Scientist: A tyrosine on the target, the bacterial transcriptional activator MarA, hydrogen-bonds to the backbone of our nanobody's CDR3 loop. Here are the sequences, numbered sequentially rather than by an antibody scheme.

Target: MTRDERIVYELPMWIEENINSPLKIQEVALRAGYSKWHIQRMFARVMSITLAEYIRNRKLNLAAESLIYSSNSIIEISLDYGFTSQQAFTRAFVKYYQVPPAVYRRVNKRFNN

Starting binder: QVQLVESGGGLVQAGGSLRLSCTASGYPLIVLDMAWYRQAPGKERELVAAITSNGRTRYADSVKGRFTISRDNTKNTVSLQMDSLKPEDTAVYYCNADDVVLPASRGRNFWGQGTQVTVSS

Predicted complex (target, then binder):
Amino acid sequence: MTRDERIVYELPMWIEENINSPLKIQEVALRAGYSKWHIQRMFARVMSITLAEYIRNRKLNLAAESLIYSSNSIIEISLDYGFTSQQAFTRAFVKYYQVPPAVYRRVNKRFNN
Amino acid sequence: QVQLVESGGGLVQAGGSLRLSCTASGYPLIVLDMAWYRQAPGKERELVAAITSNGRTRYADSVKGRFTISRDNTKNTVSLQMDSLKPEDTAVYYCNADDVVLPASRGRNFWGQGTQVTVSS
């Protein structure tokens, strides 16, 4: 396994473990043993999106899960995933999922219990 | 590019067990929704089991209680444990992956080449 291949598998797992913490690209690069620019280049090549975009989209994926499988308020969920306000969260969510978070919850909630 | 490689198929007696594996390369498994499909001769391909990137599972009614899907993100591998096998489980089994972090307009879906499972009576 090449060094670049190792990063493709390890970095997303590390990001997942730290998704609820402030993540800085420089800290991620340091822990992986690479320069910030090297990480961003490799990541964009493999994933076809920027590292920042990946982190935001992954946070939105996890927030969407919370909307379906918890009764946490939308403001609580937005704060849990590091958005500065509910309004910022809602804009990003609508841009990605094409529906507001409240609608997403209502349509996709599978169980009342 | 994601490459999905299935293994673990073969011939087994009814009532026996097999464990299928699907290894992803070139892309992190942790952001893939994974599934196993199967296709028997003369039939359409059907969903057998699915596991989301967040670990939630779903099964076809015909395999519930007998098959178990699991993922190991550190090995970049998804597995299908198949117990209490029946002749009607005979099929080519395919691994399927769907990327969950790309915008919906850019969707990424990938298929493996398939592995044969044959259950004799």
């Amino acid at each position: 396994m090449t060094r670049d291949e190792r990063i493709v598998y390890e970095l997303p797992m590390w990001i997942e473990e730290n998704i609820n913490s402030p993540l800085k690209i420089q800290e991620v690069a340091l822990r992986a043993g690479y320069s910030k620019w090297h990480i961003q280049r490799m990541f964009a090549r493999v994933m076809s999106i920027t590292l920042a975009e990946y982190i935001r989209n992954r946070k939105l994926n996890l927030a969407a899960e919370s909307l379906i499988y918890s009764s946490n308020s939308i403001i609580e969920i937005s704060l849990d995933y590091g958005f500065t306000s509910q309004q910022a969260f809602t804009r990003a969510f609508v841009k990605y999922y094409q529906v507001p978070p409240a609608v997403y919850r209502r349509v996709n909630k599978r169980f009342n219990n | 590019q994601v490459q999905l490689v299935e293994s673990g198929g073969g011939l087994v007696q009814a009532g026996g067990s097999l464990r299928l594996s699907c290894t992803a390369s070139g892309y992190p498994l942790i952001v893939l929704d994974m599934a196993w499909y199967r296709q028997a001769p003369g039939k359409e391909r059907e969903l057998v089991a699915a596991i989301t990137s967040n670990g939630r599972t779903r099964y076809a009614d015909s395999v519930k209680g007998r098959f178990t899907i699991s993922r190991d993100n550190t090995k970049n591998t998804v597995s299908l444990q198949m117990d209490s096998l029946k002749p009607e489980d005979t099929a080519v089994y395919y691994c399927n992956a769907d990327d969950v972090v790309l915008p919906a307009s850019r969707g990424r879906n990938f298929w493996g080449q398939g592995t044969q499972v044959t259950v004799s009576s």

Colleague: That tyrosine is Y96, in a mostly helical site. Every structure and outcome here is computed, with nothing measured. Each mutant is compared with the incumbent, the best design so far. Changes are always in the binder, and the residues they touch are the target's.

Scientist: In CDR1, Y27 rests on V46 and M47, and P28 on V8, P12 and M47. In CDR3, R106 hydrogen-bonds to the S48 backbone. How does Y27H/P28E/R106Y alter the interaction?

Colleague: The predicted interaction is greatly diminished, with no reliable placement for the binder. A charge against that nonpolar patch may be costly, but the changes can't be separated.

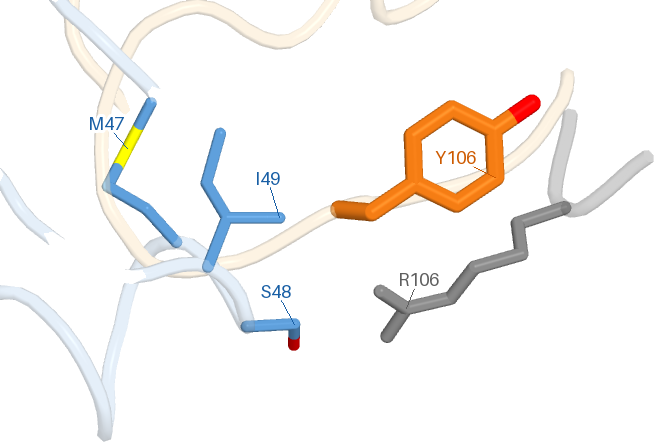
R106Y, overlaid on the incumbent's pose near target M47, S48 and I49, with the old side chain gray, the new orange and target residues blue. Here and below, any dashes link polar atoms that lie close in one sampled model; the discussion ignores those that don't recur across predictions.

Scientist: In CDR3, V101 touches I49 and Y54, its backbone bonding to N57 and Y96. L102 touches I49 and also bonds to Y96 through its backbone. Does V101L/L102I strengthen binding?

Colleague: No, predicted binding gets much weaker, and the pose is uncertain. Both residues stay hydrophobic, so shape probably matters here.

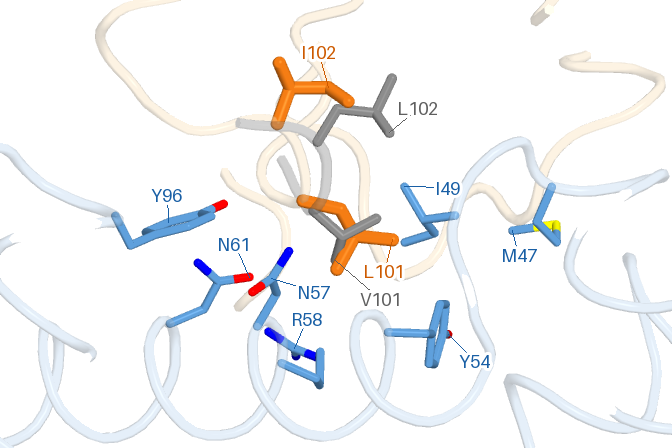
V101L/L102I near target I49, Y54, N57 and Y96.

Scientist: R56 in CDR2 lies against Y69 and E65, forming a salt bridge with the latter. R108 in CDR3 grazes M47 and S48. Is R56K/R108H better or worse?

Colleague: Far worse, by prediction, with no dependable pose. Lysine keeps the charge but lacks arginine's flat guanidinium group, which may matter, though R108H could also be responsible.

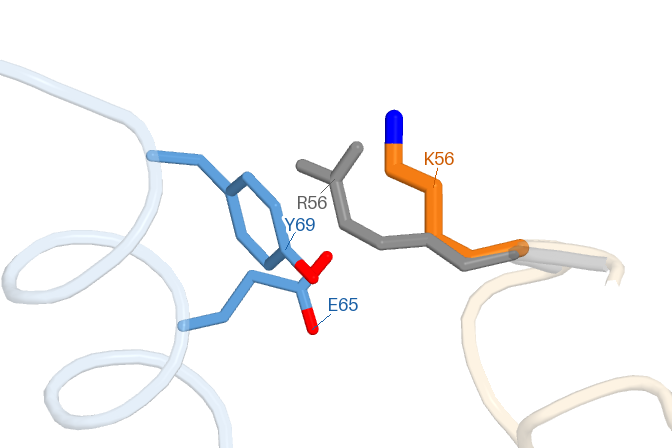
R56K, overlaid on the incumbent's pose near target E65 and Y69.

Scientist: I30 in CDR1 nestles against P12, M13 and E16, while R106 holds the S48 backbone. With I30Y/R106N, do we lose affinity?

Colleague: Yes, predicted affinity falls sharply, and no clear complex emerges. Tyrosine may crowd the helix, or asparagine may not reach S48.

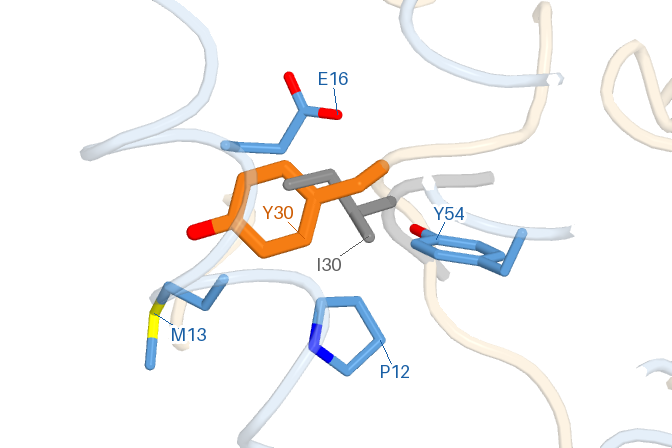
I30Y near target P12, M13 and E16.

Scientist: The backbone of G26 in CDR1 bonds to Y9, and R108 only skims M47 and S48. How does G26A/R108E rank?

Colleague: Far below the incumbent in predicted binding, without a trustworthy pose. The loop may need glycine's backbone freedom, but the charge reversal is another suspect.

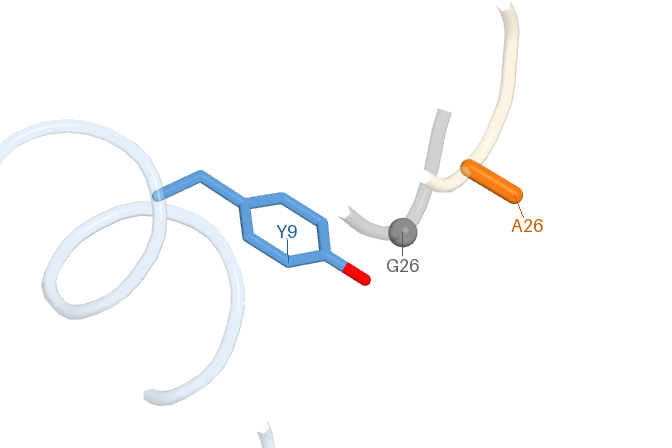
G26A near target Y9.

Scientist: I30 covers P12, M13 and E16, R56 pairs with E65, and V101 meets I49 and Y54. Does I30E/R56H/V101Q compromise binding?

Colleague: Yes, severely, in a prediction that leaves the pose unresolved. Nonpolar contacts turn polar, an acid lands near E16, and the salt bridge probably goes; any could hurt.

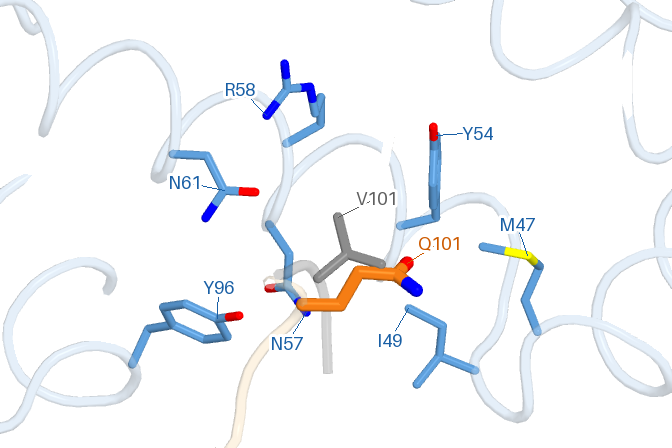
V101Q, overlaid on the incumbent's pose near target I49, Y54 and Y96.

Scientist: S53 in CDR2 brushes the target's R58, and A104 in CDR3 has no consistent partner. What does S53V/A104L do to the interaction?

Colleague: The predicted interaction is enhanced, and this becomes the incumbent. L104 settles against Y97, V53 lightly touches R58 and N61, and the binder's V100 loses a backbone bond to N61. Leucine covering an aromatic ring is a plausible cause, though neither change appears alone.

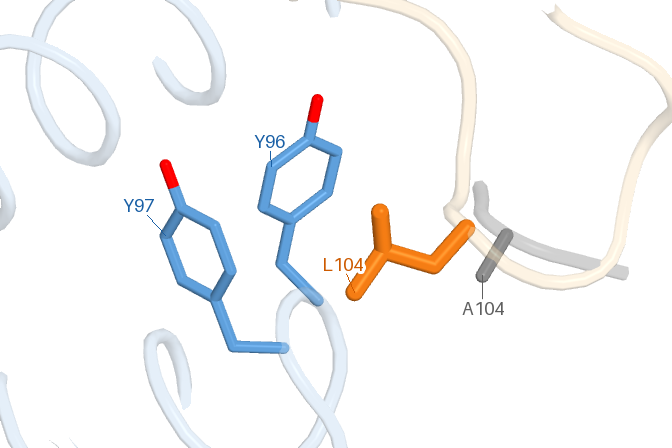
A104L near target Y96 and Y97.

Scientist: Y27 now leans on M47, R56 still meets E65 and Y69, and S105 in CDR3 has no lasting contact. Does Y27E/R56K/S105T strengthen binding?

Colleague: No, it is predicted to weaken greatly, with no credible pose. Glutamate seems a poor replacement for a ring against methionine, but it has company.

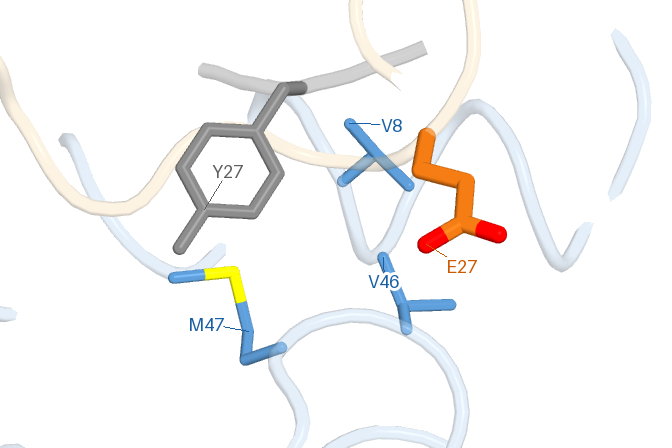
Y27E, overlaid on the incumbent's pose near target V8, V46 and M47.

Scientist: V101 contacts I49, Y54 and R58, with backbone bonds to N57 and Y96. R108 just reaches Y96. Is V101P/R108Y better or worse?

Colleague: Much worse, as modelled, and the binder's position is unclear. Proline has no amide hydrogen and constrains the backbone, which could upset this bonded stretch; tyrosine's share is unknown.

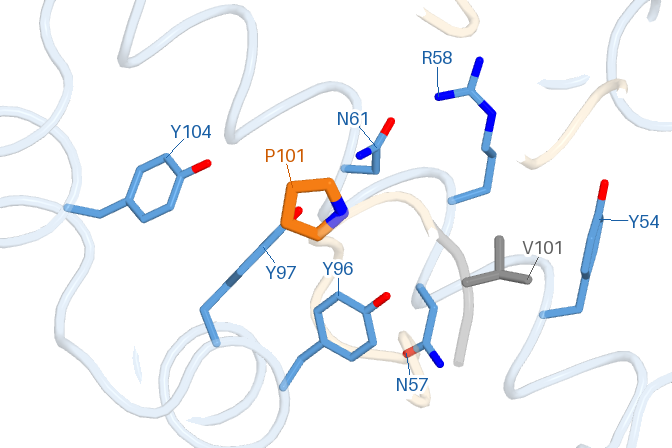
V101P, overlaid on the incumbent's pose near target Y54, N57, R58 and Y96.

Scientist: The binder's own R58, in CDR2, has no regular target contact. Do we lose affinity with R58K?

Colleague: No, predicted affinity is about the same, and the incumbent stays. Lysine finds no steady partner either, although the binder's V31 picks up M47. The position seems peripheral.

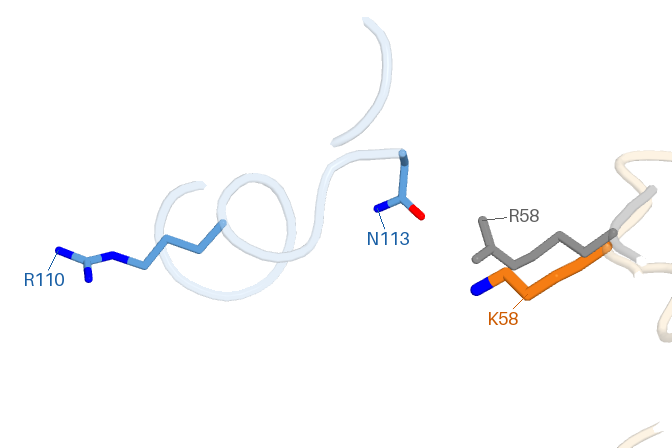
Binder R58K with target R110 and N113.

Scientist: Given V101's contacts with I49, Y54 and R58, where does V101Q alone rank?

Colleague: Far below the incumbent, says the prediction, which offers no firm pose. This isolates the position: a longer, polar side chain is enough to do the damage. The spot probably needs valine's compact, branched shape.

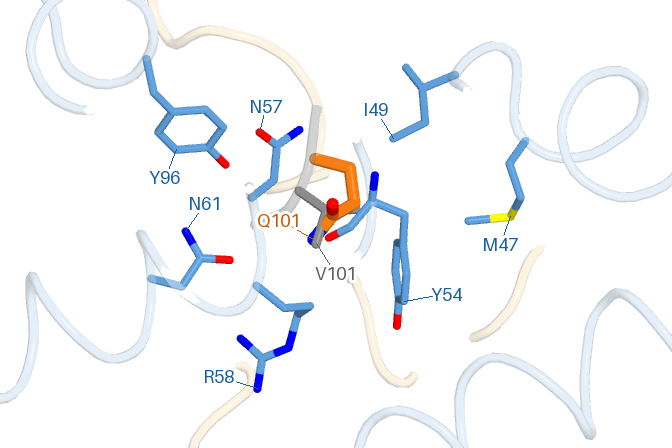
V101Q near target I49, Y54, R58 and Y96.

Scientist: V31 in CDR1 touches Y54, and R56 meets E65 and Y69. V100 in CDR3 sits against N61, its backbone bonded to Y96. Does V31F/R56K/V100L compromise binding?

Colleague: Yes, predicted binding is badly compromised, with no convincing arrangement. Enlarging both valines may overfill the interface, though R56K clouds that reading.

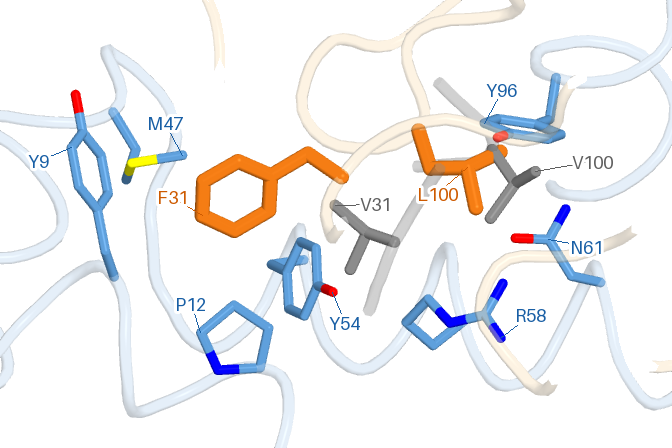
V31F/V100L near target Y54, R58, N61 and Y96.

Scientist: D98 and D99 in CDR3 have no stable target contacts, and L104 rests on Y97. How does D98E/D99N/L104R alter the interaction?

Colleague: It is enhanced in the prediction, giving a new incumbent. R104 lies against Y96 and Y97, while E98 and N99 remain without steady partners. Y27 gains a hydrogen bond to the M47 backbone, R108 bonds to Y96, and L102 reaches S48, though V101 leaves I49. Arginine suits aromatic faces, but the other changes may help by reshaping the loop.

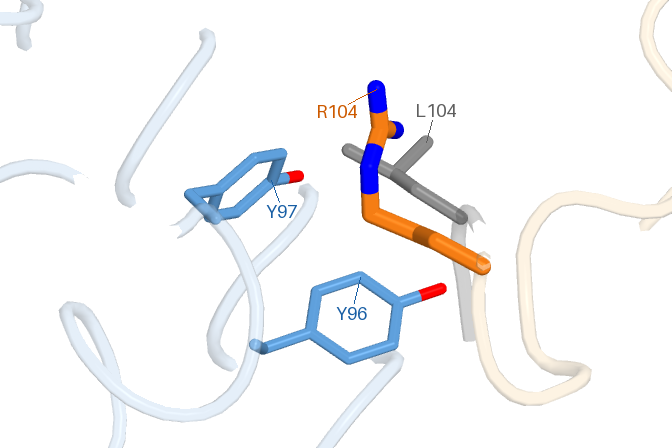
L104R near target Y96 and Y97.

Scientist: L102 touches S48 and I49, with its backbone bond to Y96, and R104 covers Y96 and Y97. Does L102I/R104G strengthen binding?

Colleague: No, predicted binding gets weaker. I102 keeps only I49, G104 has no steady contact, and R106 and R108 lose their hydrogen bonds. V101 regains I49 and P103 meets Y96, apparently without compensating. Losing the side chain over the tyrosines may contribute, as may isoleucine's different branching.

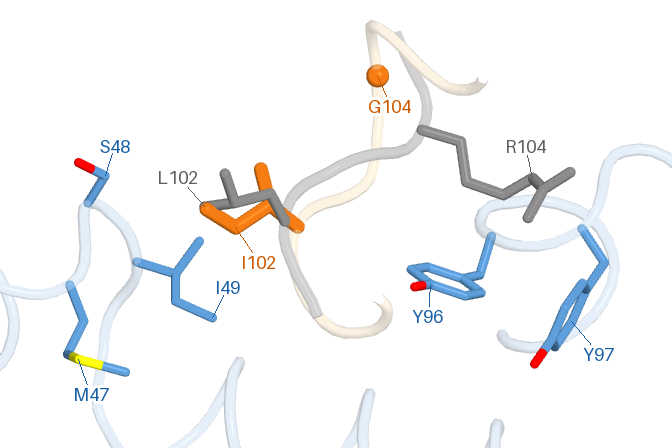
L102I/R104G near target S48, I49, Y96 and Y97.

Scientist: N54 in CDR2 hydrogen-bonds to the target's R58 and E65, and presses against E65. Is N54Q better or worse?

Colleague: Better, by prediction, so it becomes the incumbent. Q54 stays against E65 but loses those hydrogen bonds. The contacts don't explain the gain.

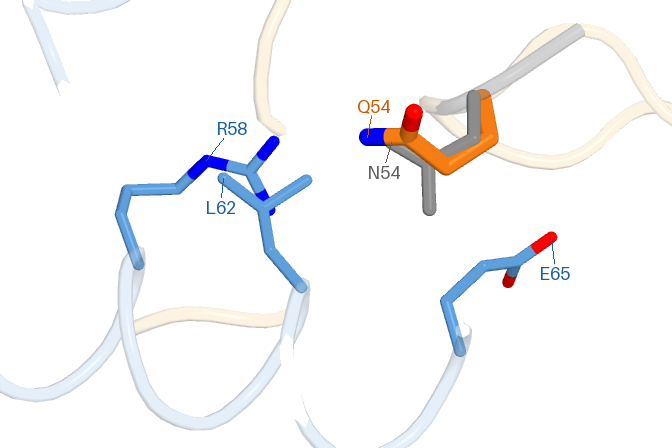
N54Q near target R58, L62 and E65.

Scientist: V100 lies against N61, and its backbone now bonds to both N61 and Y96. If we make V100Y, do we lose affinity?

Colleague: Yes, predicted affinity falls steeply. Y100 keeps only the backbone bond to Y96. L102 and R108 lose their bonds to Y96, and R56 no longer nestles against E65. The ring is probably too bulky and displaces the loop.

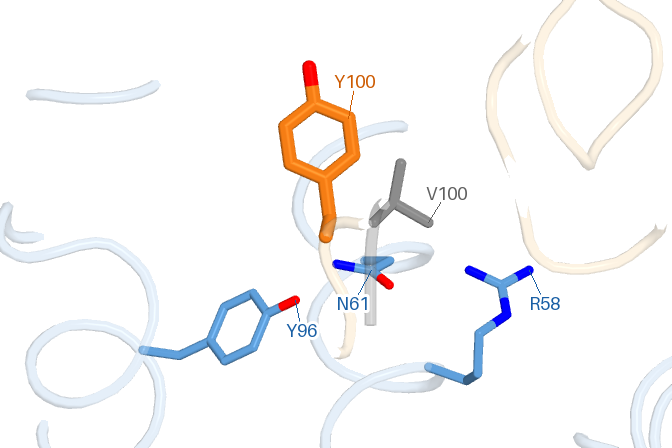
V100Y near target R58, N61 and Y96.

Scientist: Y27 rests on M47 and bonds to its backbone, while Y27's own backbone bonds to Y9. V31 touches Y54, and R56 meets E65 and Y69. How does Y27W/V31M/R56K rank?

Colleague: Far below the incumbent in the prediction, with the pose in doubt. Tryptophan lacks tyrosine's hydroxyl, and methionine may crowd Y54. Every mutant containing R56K has fared badly, but none isolates it.

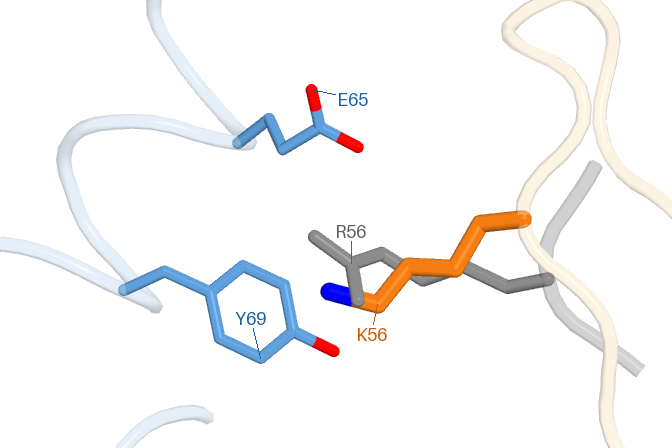
R56K near target E65 and Y69.

Scientist: G26 bonds to Y9, and P28 touches P12 and M47. V101 contacts Y54 and R58, its backbone bonded to N57. Does G26N/P28F/V101R compromise binding?

Colleague: Yes, heavily, according to a prediction that cannot place the binder reliably. Arginine puts a long, positive side chain beside the target's R58, where compact valine seems preferred. The CDR1 changes may also distort that loop.

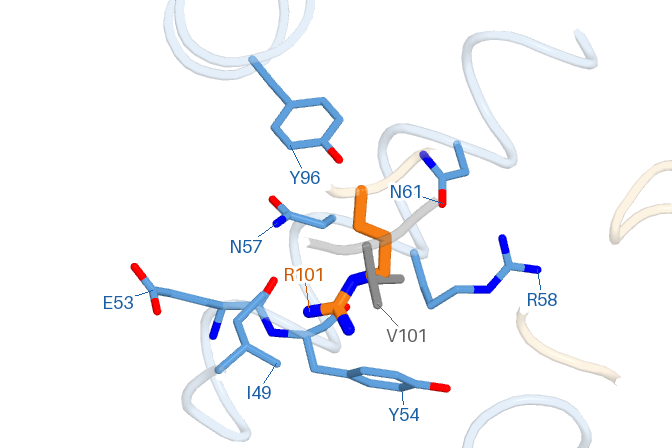
V101R, overlaid on the incumbent's pose near target Y54, N57 and R58.

Scientist: Which design comes out best overall?

Colleague: The one carrying S53V/N54Q/D98E/D99N/A104R, with position 104 changed by way of leucine. It is predicted to bind far better than the start, with a confidently modelled interface.

Its sequence: QVQLVESGGGLVQAGGSLRLSCTASGYPLIVLDMAWYRQAPGKERELVAAITVQGRTRYADSVKGRFTISRDNTKNTVSLQMDSLKPEDTAVYYCNAENVVLPRSRGRNFWGQGTQVTVSS

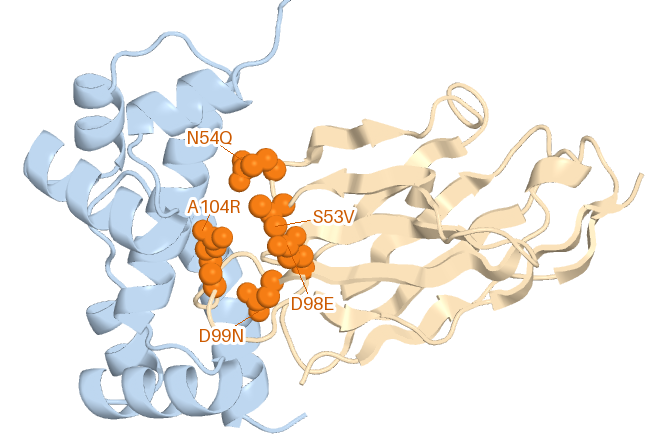
The final complex, with the target pale blue, the binder pale orange and side chains that differ from the start as orange spheres.

Scientist: So what does this target want from a binder?

Colleague: The predictions favor compact valines at binder positions 100 and 101, against target N61, Y54 and R58, followed by L102 against S48 and I49. That stretch's backbone bonds to N57, N61 and Y96. They also favor a long side chain at 104, by the target's tyrosines, with R106 and R108 bonding to S48 and Y96.

In CDR1, the favored design keeps G26 beside Y9, the Y27 ring on M47, and nonpolar P28, I30 and V31 across P12, M13, M47 and Y54. In CDR2, it has Q54 against E65, and R56 salt-bridged to E65 beside Y69.

The clearest things to avoid are a bulky ring at 100 and a long polar side chain at 101. Replacing R56 or the CDR1 contact residues also looks risky, though that evidence comes only from combined changes. The predicted gains come from positions bordering this core, with the core residues retained.